# Side-chain swaps in a minibinder against a head completion nuclease

A glutamine stands beside a hydrophobic patch on the target, a head completion nuclease from unclassified Caudoviricetes, and meets both helices of a 75-residue minibinder. Every structure and effect described here is predicted, and none is measured.

Target sequence: MTRKYKQGYYDVKNVEKYCGTKTHIRYLSSYELRFFEWCDRCTAIIKWSAETVIVPYHNPLKGKMCRYIVDIYFKYTNKHGVVCEELVEIKPSAQCKRPNKGKKSEKTYQSEMATWIVNQAKWQAAKKYAEERSWNFRIITENSLFRG

Starting binder: SRLARFLAIKAAALRLLYAVFRAAFAKNGDDDDDDYGFDPNETPARARLRNALFRILLRIVDFLERIQVRIENLQ

Modelled complex:
């Protein structure tokens, strides 16, 4: 599986269930593109949007409250007729694990560790944000997208 | 409690590690939390100090996290 991430723009096709402010949506990886396509085509999805839910979190590296823009919000009816709402962060599986030093330069490793530290703070805050609303928060990787 | 003291020591070590990062990164706007570029004016001496402090503090934090997990598994 190639590591390089394709970037581009996705134009929402089923605008009736899209609730974001823009329908010309930037994706930063093919994983995001695939998820946008799934949201468009999946008939169980009632509403969805990209980059609309903003979660406040404490950024330990800046020492202050910052804003985390979550990749996806969606609302769907499950097979039992229950309405469910979820927040989704789309992230390569390698970035869901703490970085290893390996052969990396000190600068590269420290930058990756800084990103990891901030992501843990963001994701913890997003989980709490979702729980307060009876929503779920998920991190979706290529393993979930390609497994089935 | 012993767990509370351990968590306080871990929090202190983490604050020091975060301070090492804050001293090393170029200043950004408040909303740009994914832009962690190193200060381009950092001298080689400051870079060596940063590398040494980062390695030491990270090893301390990792050790304390392993101890925390063990304590939580006993309770």
């Amino acid at each position: 599986m190639t590591r390089k991430y394709k970037q581009g723009y996705y134009d929402v096709k089923n605008v009736e269930k899209y609730c974001g402010t823009k329908t010309h949506i930037r994706y930063l990886s093919s994983y995001e593109l695939r998820f946008f396509e799934w949201c468009d085509r999946c008939t169980a999805i009632i509403k969805w949007s990209a980059e609309t839910v903003i979660v406040p979190y404490h950024n330990p590296l800046k020492g202050k409250m910052c804003r985390y823009i979550v990749d996806i919000y969606f609302k769907y009816t499950n097979k039992h007729g229950v309405v469910c709402e979820e927040l989704v962060e789309i992230k390569p599986s390698a970035q869901c694990k703490r970085p290893n030093k390996g052969k990396k330069s000190e600068k590269t490793y420290q930058s990756e560790m800084a990103t990891w530290i901030v992501n843990q703070a963001k994701w913890q805050a997003a989980k709490k944000y979702a729980e307060e609303r009876s929503w779920n928060f998920r991190i979706i990787t290529e393993n979930s997208l390609f497994r089935g | 409690s012993r767990l509370a003291r351990f968590l306080a020591i871990k929090a202190a070590a983490l604050r020091l590690l975060y301070a090492v990062f804050r001293a090393a990164f170029a200043k950004n706007g408040d909303d740009d939390d994914d832009d962690y570029g190193f200060d381009p004016n950092e001298t080689p001496a400051r870079a060596r100090l940063r590398n040494a402090l980062f390695r030491i503090l990270l090893r301390i934090v990792d050790f304390l996290e392993r101890i925390q997990v063990r304590i939580e598994n006993l309770q």

Each design is compared with its parent, the best binder so far. Residues belong to the binder unless marked as the target's.

## p.Leu57Ile

Leu57, in helix 2, has no steady target contact. Does p.Leu57Ile weaken or strengthen the predicted grip?

It weakens it greatly, leaving no reliable pose. Contacts do not explain this, though β-branched isoleucine may suit the helix less well.

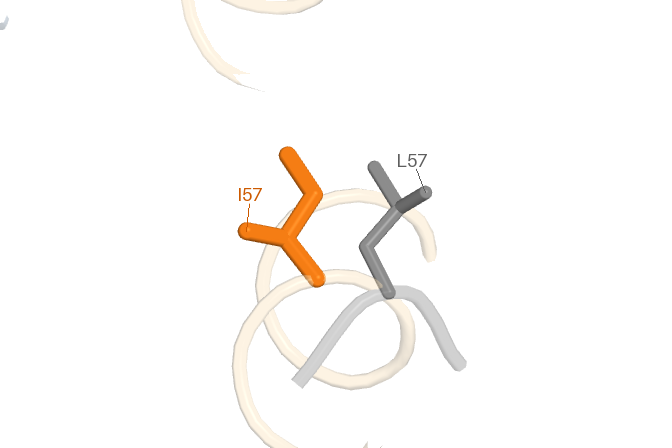
The p.Leu57Ile swap, old side chain gray and new orange, with no target residue (otherwise blue) close enough to draw. Dashes in these pictures mark polar contacts in a single prediction; the text counts only contacts that most of the models share.

## p.Phe21Leu

Phe21, in helix 1, lies against target Leu61, Gln110, Met113, Ala114 and Ile117. Does p.Phe21Leu compromise predicted binding relative to the parent?

Yes, severely. The binder cannot be placed with confidence, suggesting that this particular parent relies on the ring's broad coverage.

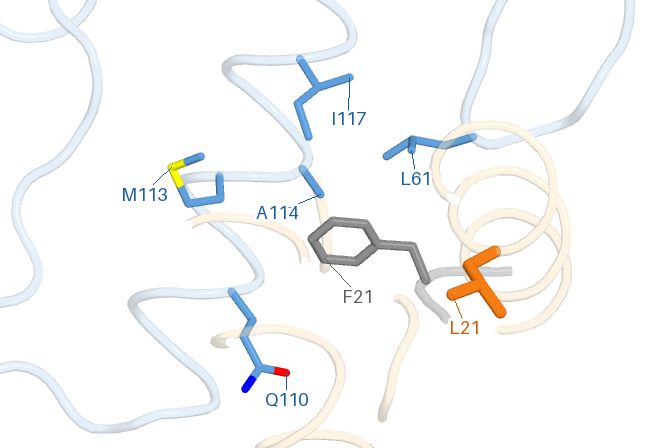
The p.Phe21Leu swap, overlaid on the parent's pose, with target Leu61, Gln110, Met113, Ala114 and Ile117.

## p.Asp31Tyr, p.Phe38Tyr and p.Arg55Glu

In the loop, Asp31 has no steady partner and Phe38 touches target Lys107. Arg55, in helix 2, forms a salt bridge with target Glu106. Do these swaps sacrifice predicted binding strength?

Yes, a great deal, and no dependable pose emerges. Glu55 may repel target Glu106, but its effect is not isolated.

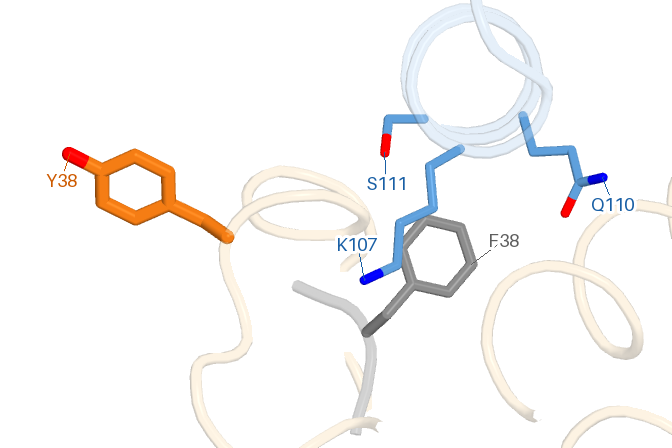
The p.Phe38Tyr swap, overlaid on the parent's pose, with target Lys107, Gln110 and Ser111.

## p.Gly29Asn, p.Asn51Phe and p.Arg55Asn

Loop residue Gly29 makes no steady contact. In helix 2, Asn51 hydrogen-bonds to target Gln110 and touches target Glu106, Arg55's partner. Should this design be considered a predicted downgrade?

Yes, a downgrade. Phe51 rests against target Glu106, Lys107 and Gln110, while Asn29 and Asn55 only graze target Lys62 and Glu106, respectively. The added packing probably fails to repay the lost hydrogen bond and salt bridge.

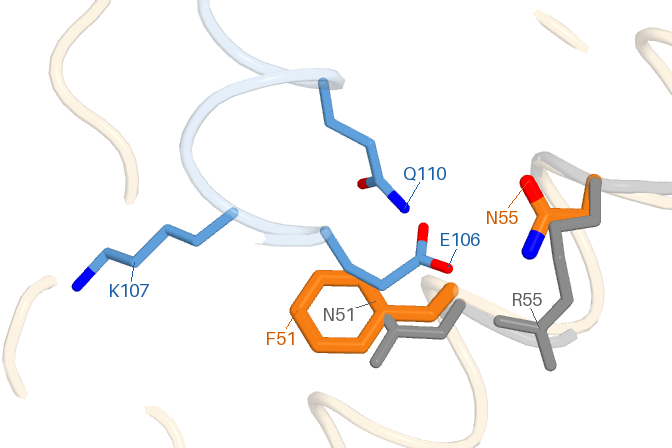
The p.Asn51Phe and p.Arg55Asn swaps with target Glu106, Lys107 and Gln110.

## p.Phe38Asp

Phe38 leans on target Lys107. Does p.Phe38Asp loosen or tighten the modelled grip?

It loosens it greatly. Asp38 forms a salt bridge with that lysine, but the pose shifts, parting Phe21 from target Ile117 and Phe25 from target Ala114. The charge pair seems a poor trade for hydrophobic packing.

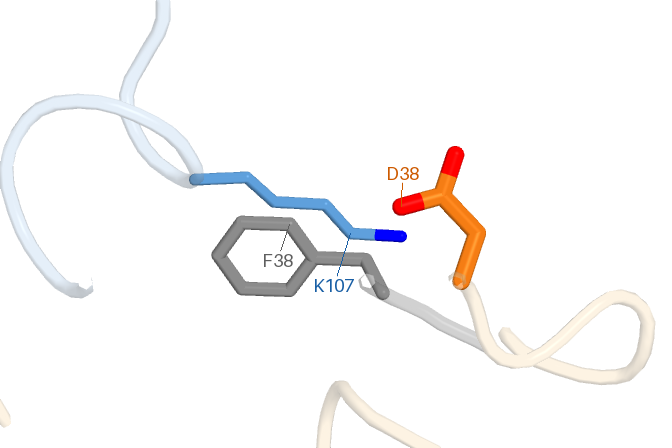
The p.Phe38Asp swap with target Lys107, the parent overlaid on the new pose.

## p.Leu17Met, p.Asn28Gln and p.Phe54Gln

Leu17 (helix 1) and Asn28 (loop) lack steady contacts, while Phe54 (helix 2) sits against target Tyr109, Gln110 and Met113. Do these swaps compromise predicted binding?

Yes, badly, with no trustworthy pose. Replacing an interface ring with polar Gln54 is the likeliest cause, though the other swaps may contribute.

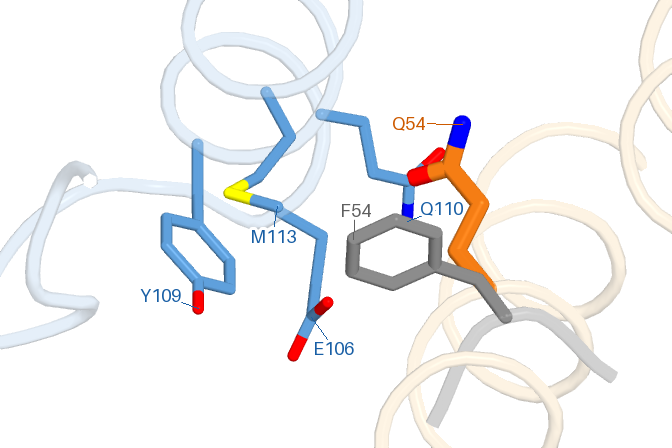
The p.Phe54Gln swap, overlaid on the parent's pose, with target Glu106, Tyr109, Gln110 and Met113.

## p.Leu14Lys

Leu14, in helix 1, has no lasting target contact. Does p.Leu14Lys sacrifice computed binding strength?

No, computed strength improves, and this design becomes the parent. Lys14 also lacks a steady partner, although Asp32 gains a salt bridge with target Arg67. The benefit looks indirect, perhaps because charge suits an exposed position.

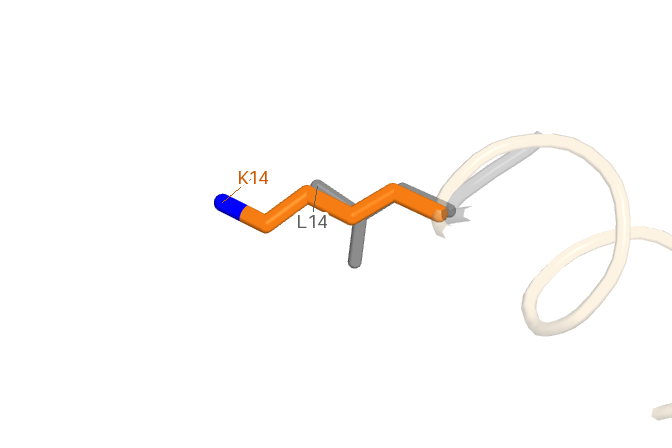
The p.Leu14Lys swap, with no target residue close enough to draw.

## p.Asp35Asn

Asp35, in the loop, has no steady target partner. Should p.Asp35Asn count as a predicted downgrade?

No, it is essentially a lateral move, and the parent stays. Asn35 finds no partner either, so this charge appears dispensable.

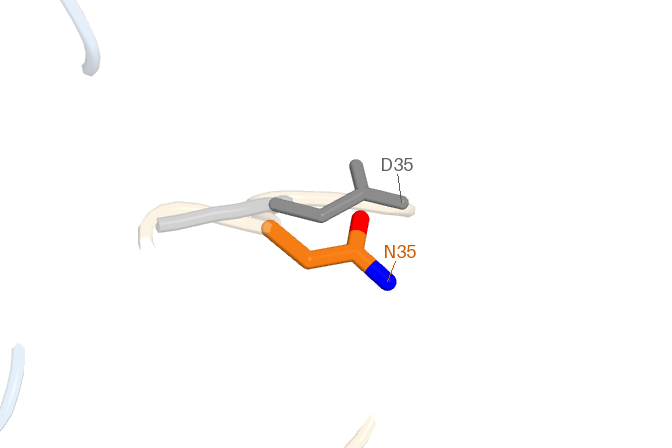
The p.Asp35Asn swap, with no target residue in drawing range.

## p.Phe21Leu alongside Lys14

In this parent, Phe21 touches target Leu61, Gln110, Ala114 and Ile117. Does p.Phe21Leu weaken or strengthen the predicted grip?

Neither, it is essentially unchanged, and the swap is not kept. Leu21 retains those contacts except target Ile117, while Arg22 gains a hydrogen bond to the backbone of target Leu61. The same swap was very costly earlier, so its effect evidently depends on the surrounding sequence.

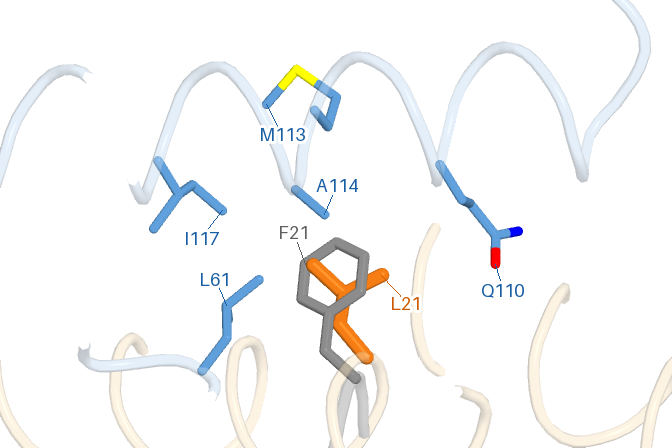
The p.Phe21Leu swap with target Leu61, Gln110, Met113, Ala114 and Ile117.

## p.Ala26Gly, p.Phe38Val and p.Leu57Ile

Ala26 (loop) and Leu57 have no steady contacts, and Phe38 meets target Lys107. Do these swaps compromise modelled binding?

Yes, severely, leaving the pose uncertain. Glycine may loosen the loop, valine lacks the ring, and Ile57 was already costly in the starting binder, so blame cannot be apportioned.

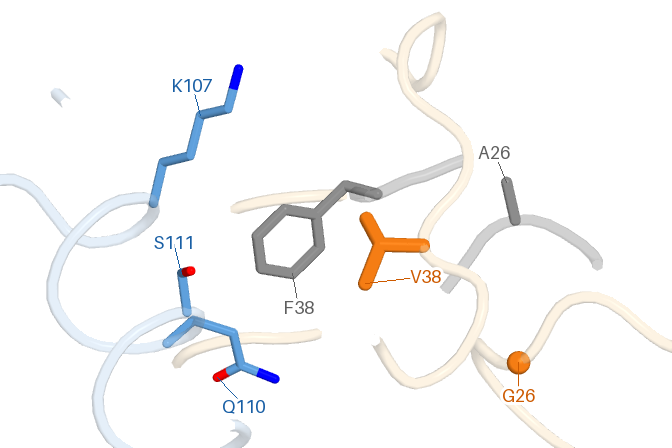
The p.Phe38Val and p.Ala26Gly swaps with target Lys107, Gln110 and Ser111.

## p.Phe38Tyr

This swap adds a hydroxyl to the ring touching target Lys107. Does it sacrifice predicted binding strength?

Yes, strength is sacrificed. Tyr38 keeps that contact, but Asp31, Asp32 and Asp33 lose their links to target Lys64, Arg67 and Lys62, respectively. Added polarity at position 38 may unsettle the loop.

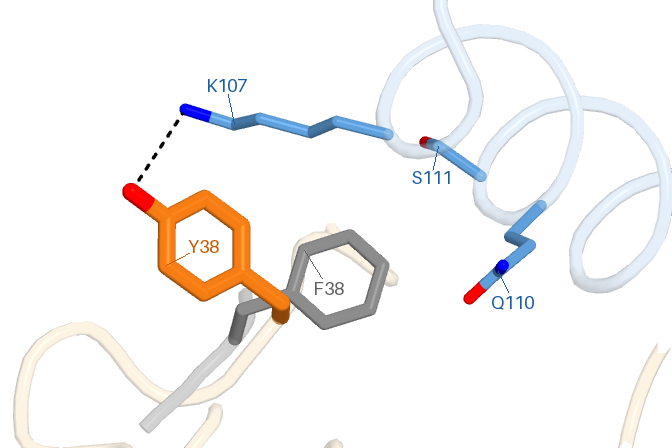
The p.Phe38Tyr swap with target Lys107, Gln110 and Ser111.

## p.Leu7Lys, p.Phe21Leu and p.Leu58Glu

Leu7 (helix 1) has no steady contact, Phe21 touches target Leu61, Gln110, Ala114 and Ile117, and Leu58 (helix 2) lies against target Tyr109 and Met113. Should this design be considered a predicted downgrade?

No, it is a large upgrade and becomes the parent. Glu58 both touches and hydrogen-bonds to target Tyr109. Leu21 nestles among target Pro60, Leu61, Ala114 and Ile117, and Leu17 now reaches that isoleucine too, while Lys7 has no steady partner. The new hydrogen bond and reseated helix 1 plausibly help, but no single swap can take the credit.

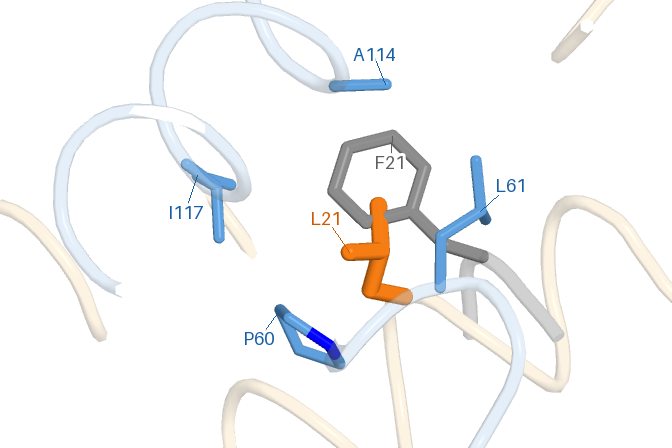
The p.Phe21Leu swap with target Pro60, Leu61, Ala114 and Ile117, the parent overlaid on the new pose.

## p.Arg50Val

Arg50, in helix 2, lies along target Gln110 and hydrogen-bonds to it, close to the like charge of target Lys107. Does p.Arg50Val weaken or strengthen the expected grip?

It weakens it greatly. Val50 only brushes the glutamine, the pose shifts, and Leu17 and Leu21 leave target Ile117. Arginine's reach and hydrogen bond apparently outweigh any repulsion.

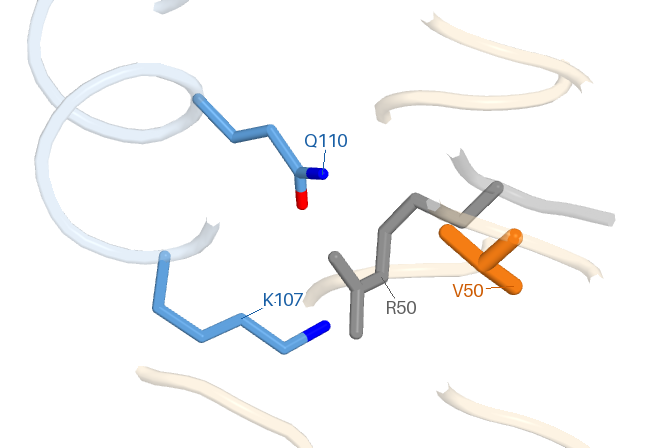
The p.Arg50Val swap with target Lys107 and Gln110.

## p.Arg50Ser

Here a small polar residue replaces the arginine bonded to target Gln110. Does p.Arg50Ser compromise predicted binding?

Yes, severely. Ser50 scarcely reaches the glutamine, and both leucines again lose target Ile117. Polarity without length seems insufficient.

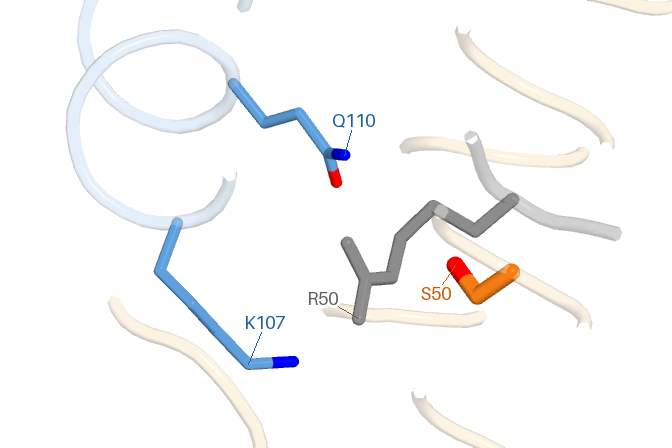
The p.Arg50Ser swap with target Lys107 and Gln110.

## p.Leu17Phe, p.Asp34His and p.Glu58Leu

Leu17 touches target Ile117, loop residue Asp34 forms a salt bridge with target Lys62, and Glu58 hydrogen-bonds to target Tyr109. Do these swaps sacrifice modelled binding strength?

Yes, a great deal. Phe17 keeps its contact and Leu58 meets target Tyr109 and Met113, but His34 has no steady partner and Leu21 loses target Ile117. Lost polar bonds or crowding by Phe17 could be responsible.

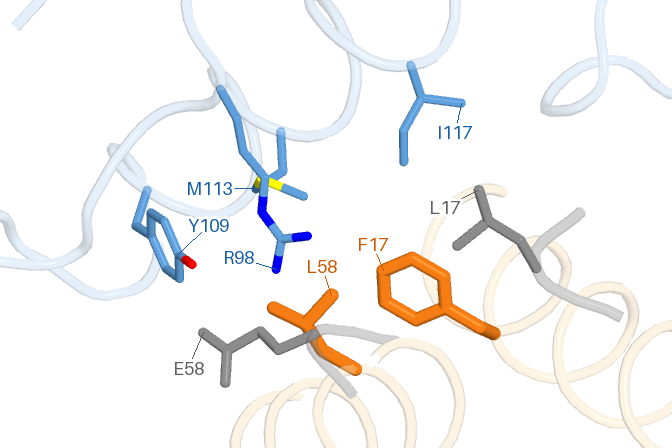
The p.Glu58Leu and p.Leu17Phe swaps with target Arg98, Tyr109, Met113 and Ile117.

## p.Glu65Lys

Glu65, in helix 2, forms a salt bridge with target Arg98. Should reversing its charge count as a predicted downgrade?

No, it is about level, and the parent stays. Lys65 has no steady contact, but Asp62 also pairs with that arginine, which may make the lost bridge redundant.

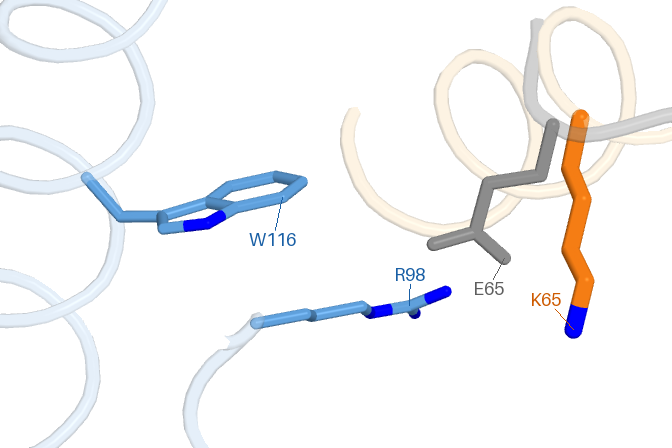
The p.Glu65Lys swap with target Arg98 and Trp116.

## p.Leu21Tyr, p.Phe38Gly and p.Glu58Leu

Leu21 sits among target Pro60, Leu61, Ala114 and Ile117, Phe38 touches target Lys107 and Ser111, and Glu58 bonds to target Tyr109. Do these swaps weaken or strengthen the predicted grip?

They weaken it greatly, and no convincing pose remains. Tyrosine may crowd the hydrophobic patch while the other swaps remove packing and a hydrogen bond, but these effects cannot be separated.

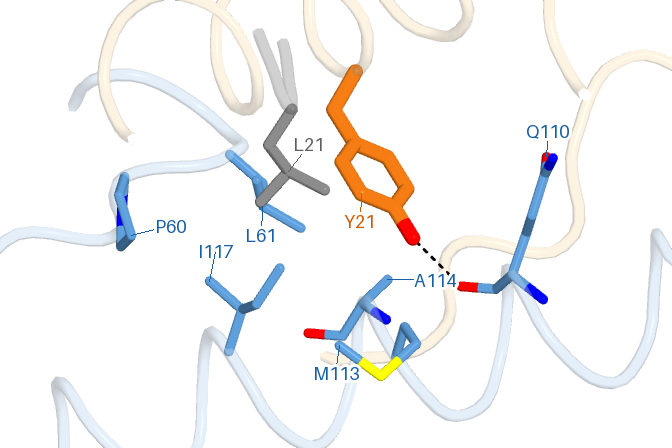
The p.Leu21Tyr swap with target Pro60, Leu61, Gln110, Met113, Ala114 and Ile117.

## What this target wants

The best design carries p.Leu7Lys, p.Leu14Lys, p.Phe21Leu and p.Leu58Glu. It is predicted to bind far better than the start, with a confidently modelled interface.

Final binder: SRLARFKAIKAAAKRLLYAVLRAAFAKNGDDDDDDYGFDPNETPARARLRNALFRILERIVDFLERIQVRIENLQ

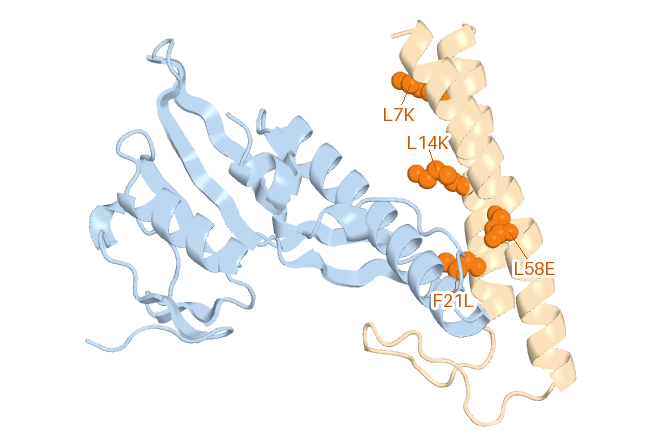
The final complex, target pale blue and binder pale orange, with side chains that differ from the start as orange spheres.

The predictions favor a hydrophobic face on helix 1, with Leu17, Tyr18, Leu21 and Phe25 covering target Pro60, Leu61, Ala114 and Ile117. Leucine serves at position 21 only in some backgrounds, and nearby position 14 does better with lysine than leucine.

On helix 2, they favor a long hydrogen-bond donor at position 50 for target Gln110. Combined swaps also point, less certainly, to a ring at 54 against target Met113 and glutamate at 58 for target Tyr109. Asp62 pairs with target Arg98, while the charge of Glu65 appears optional.

In the loop, they favor phenylalanine at 38 against target Lys107, with Asp33 and Asp34 engaging target Lys62. They disfavor aspartate or tyrosine at 38, short side chains at 50 and isoleucine at 57, and they caution against gaining a salt bridge at the cost of central hydrophobic packing.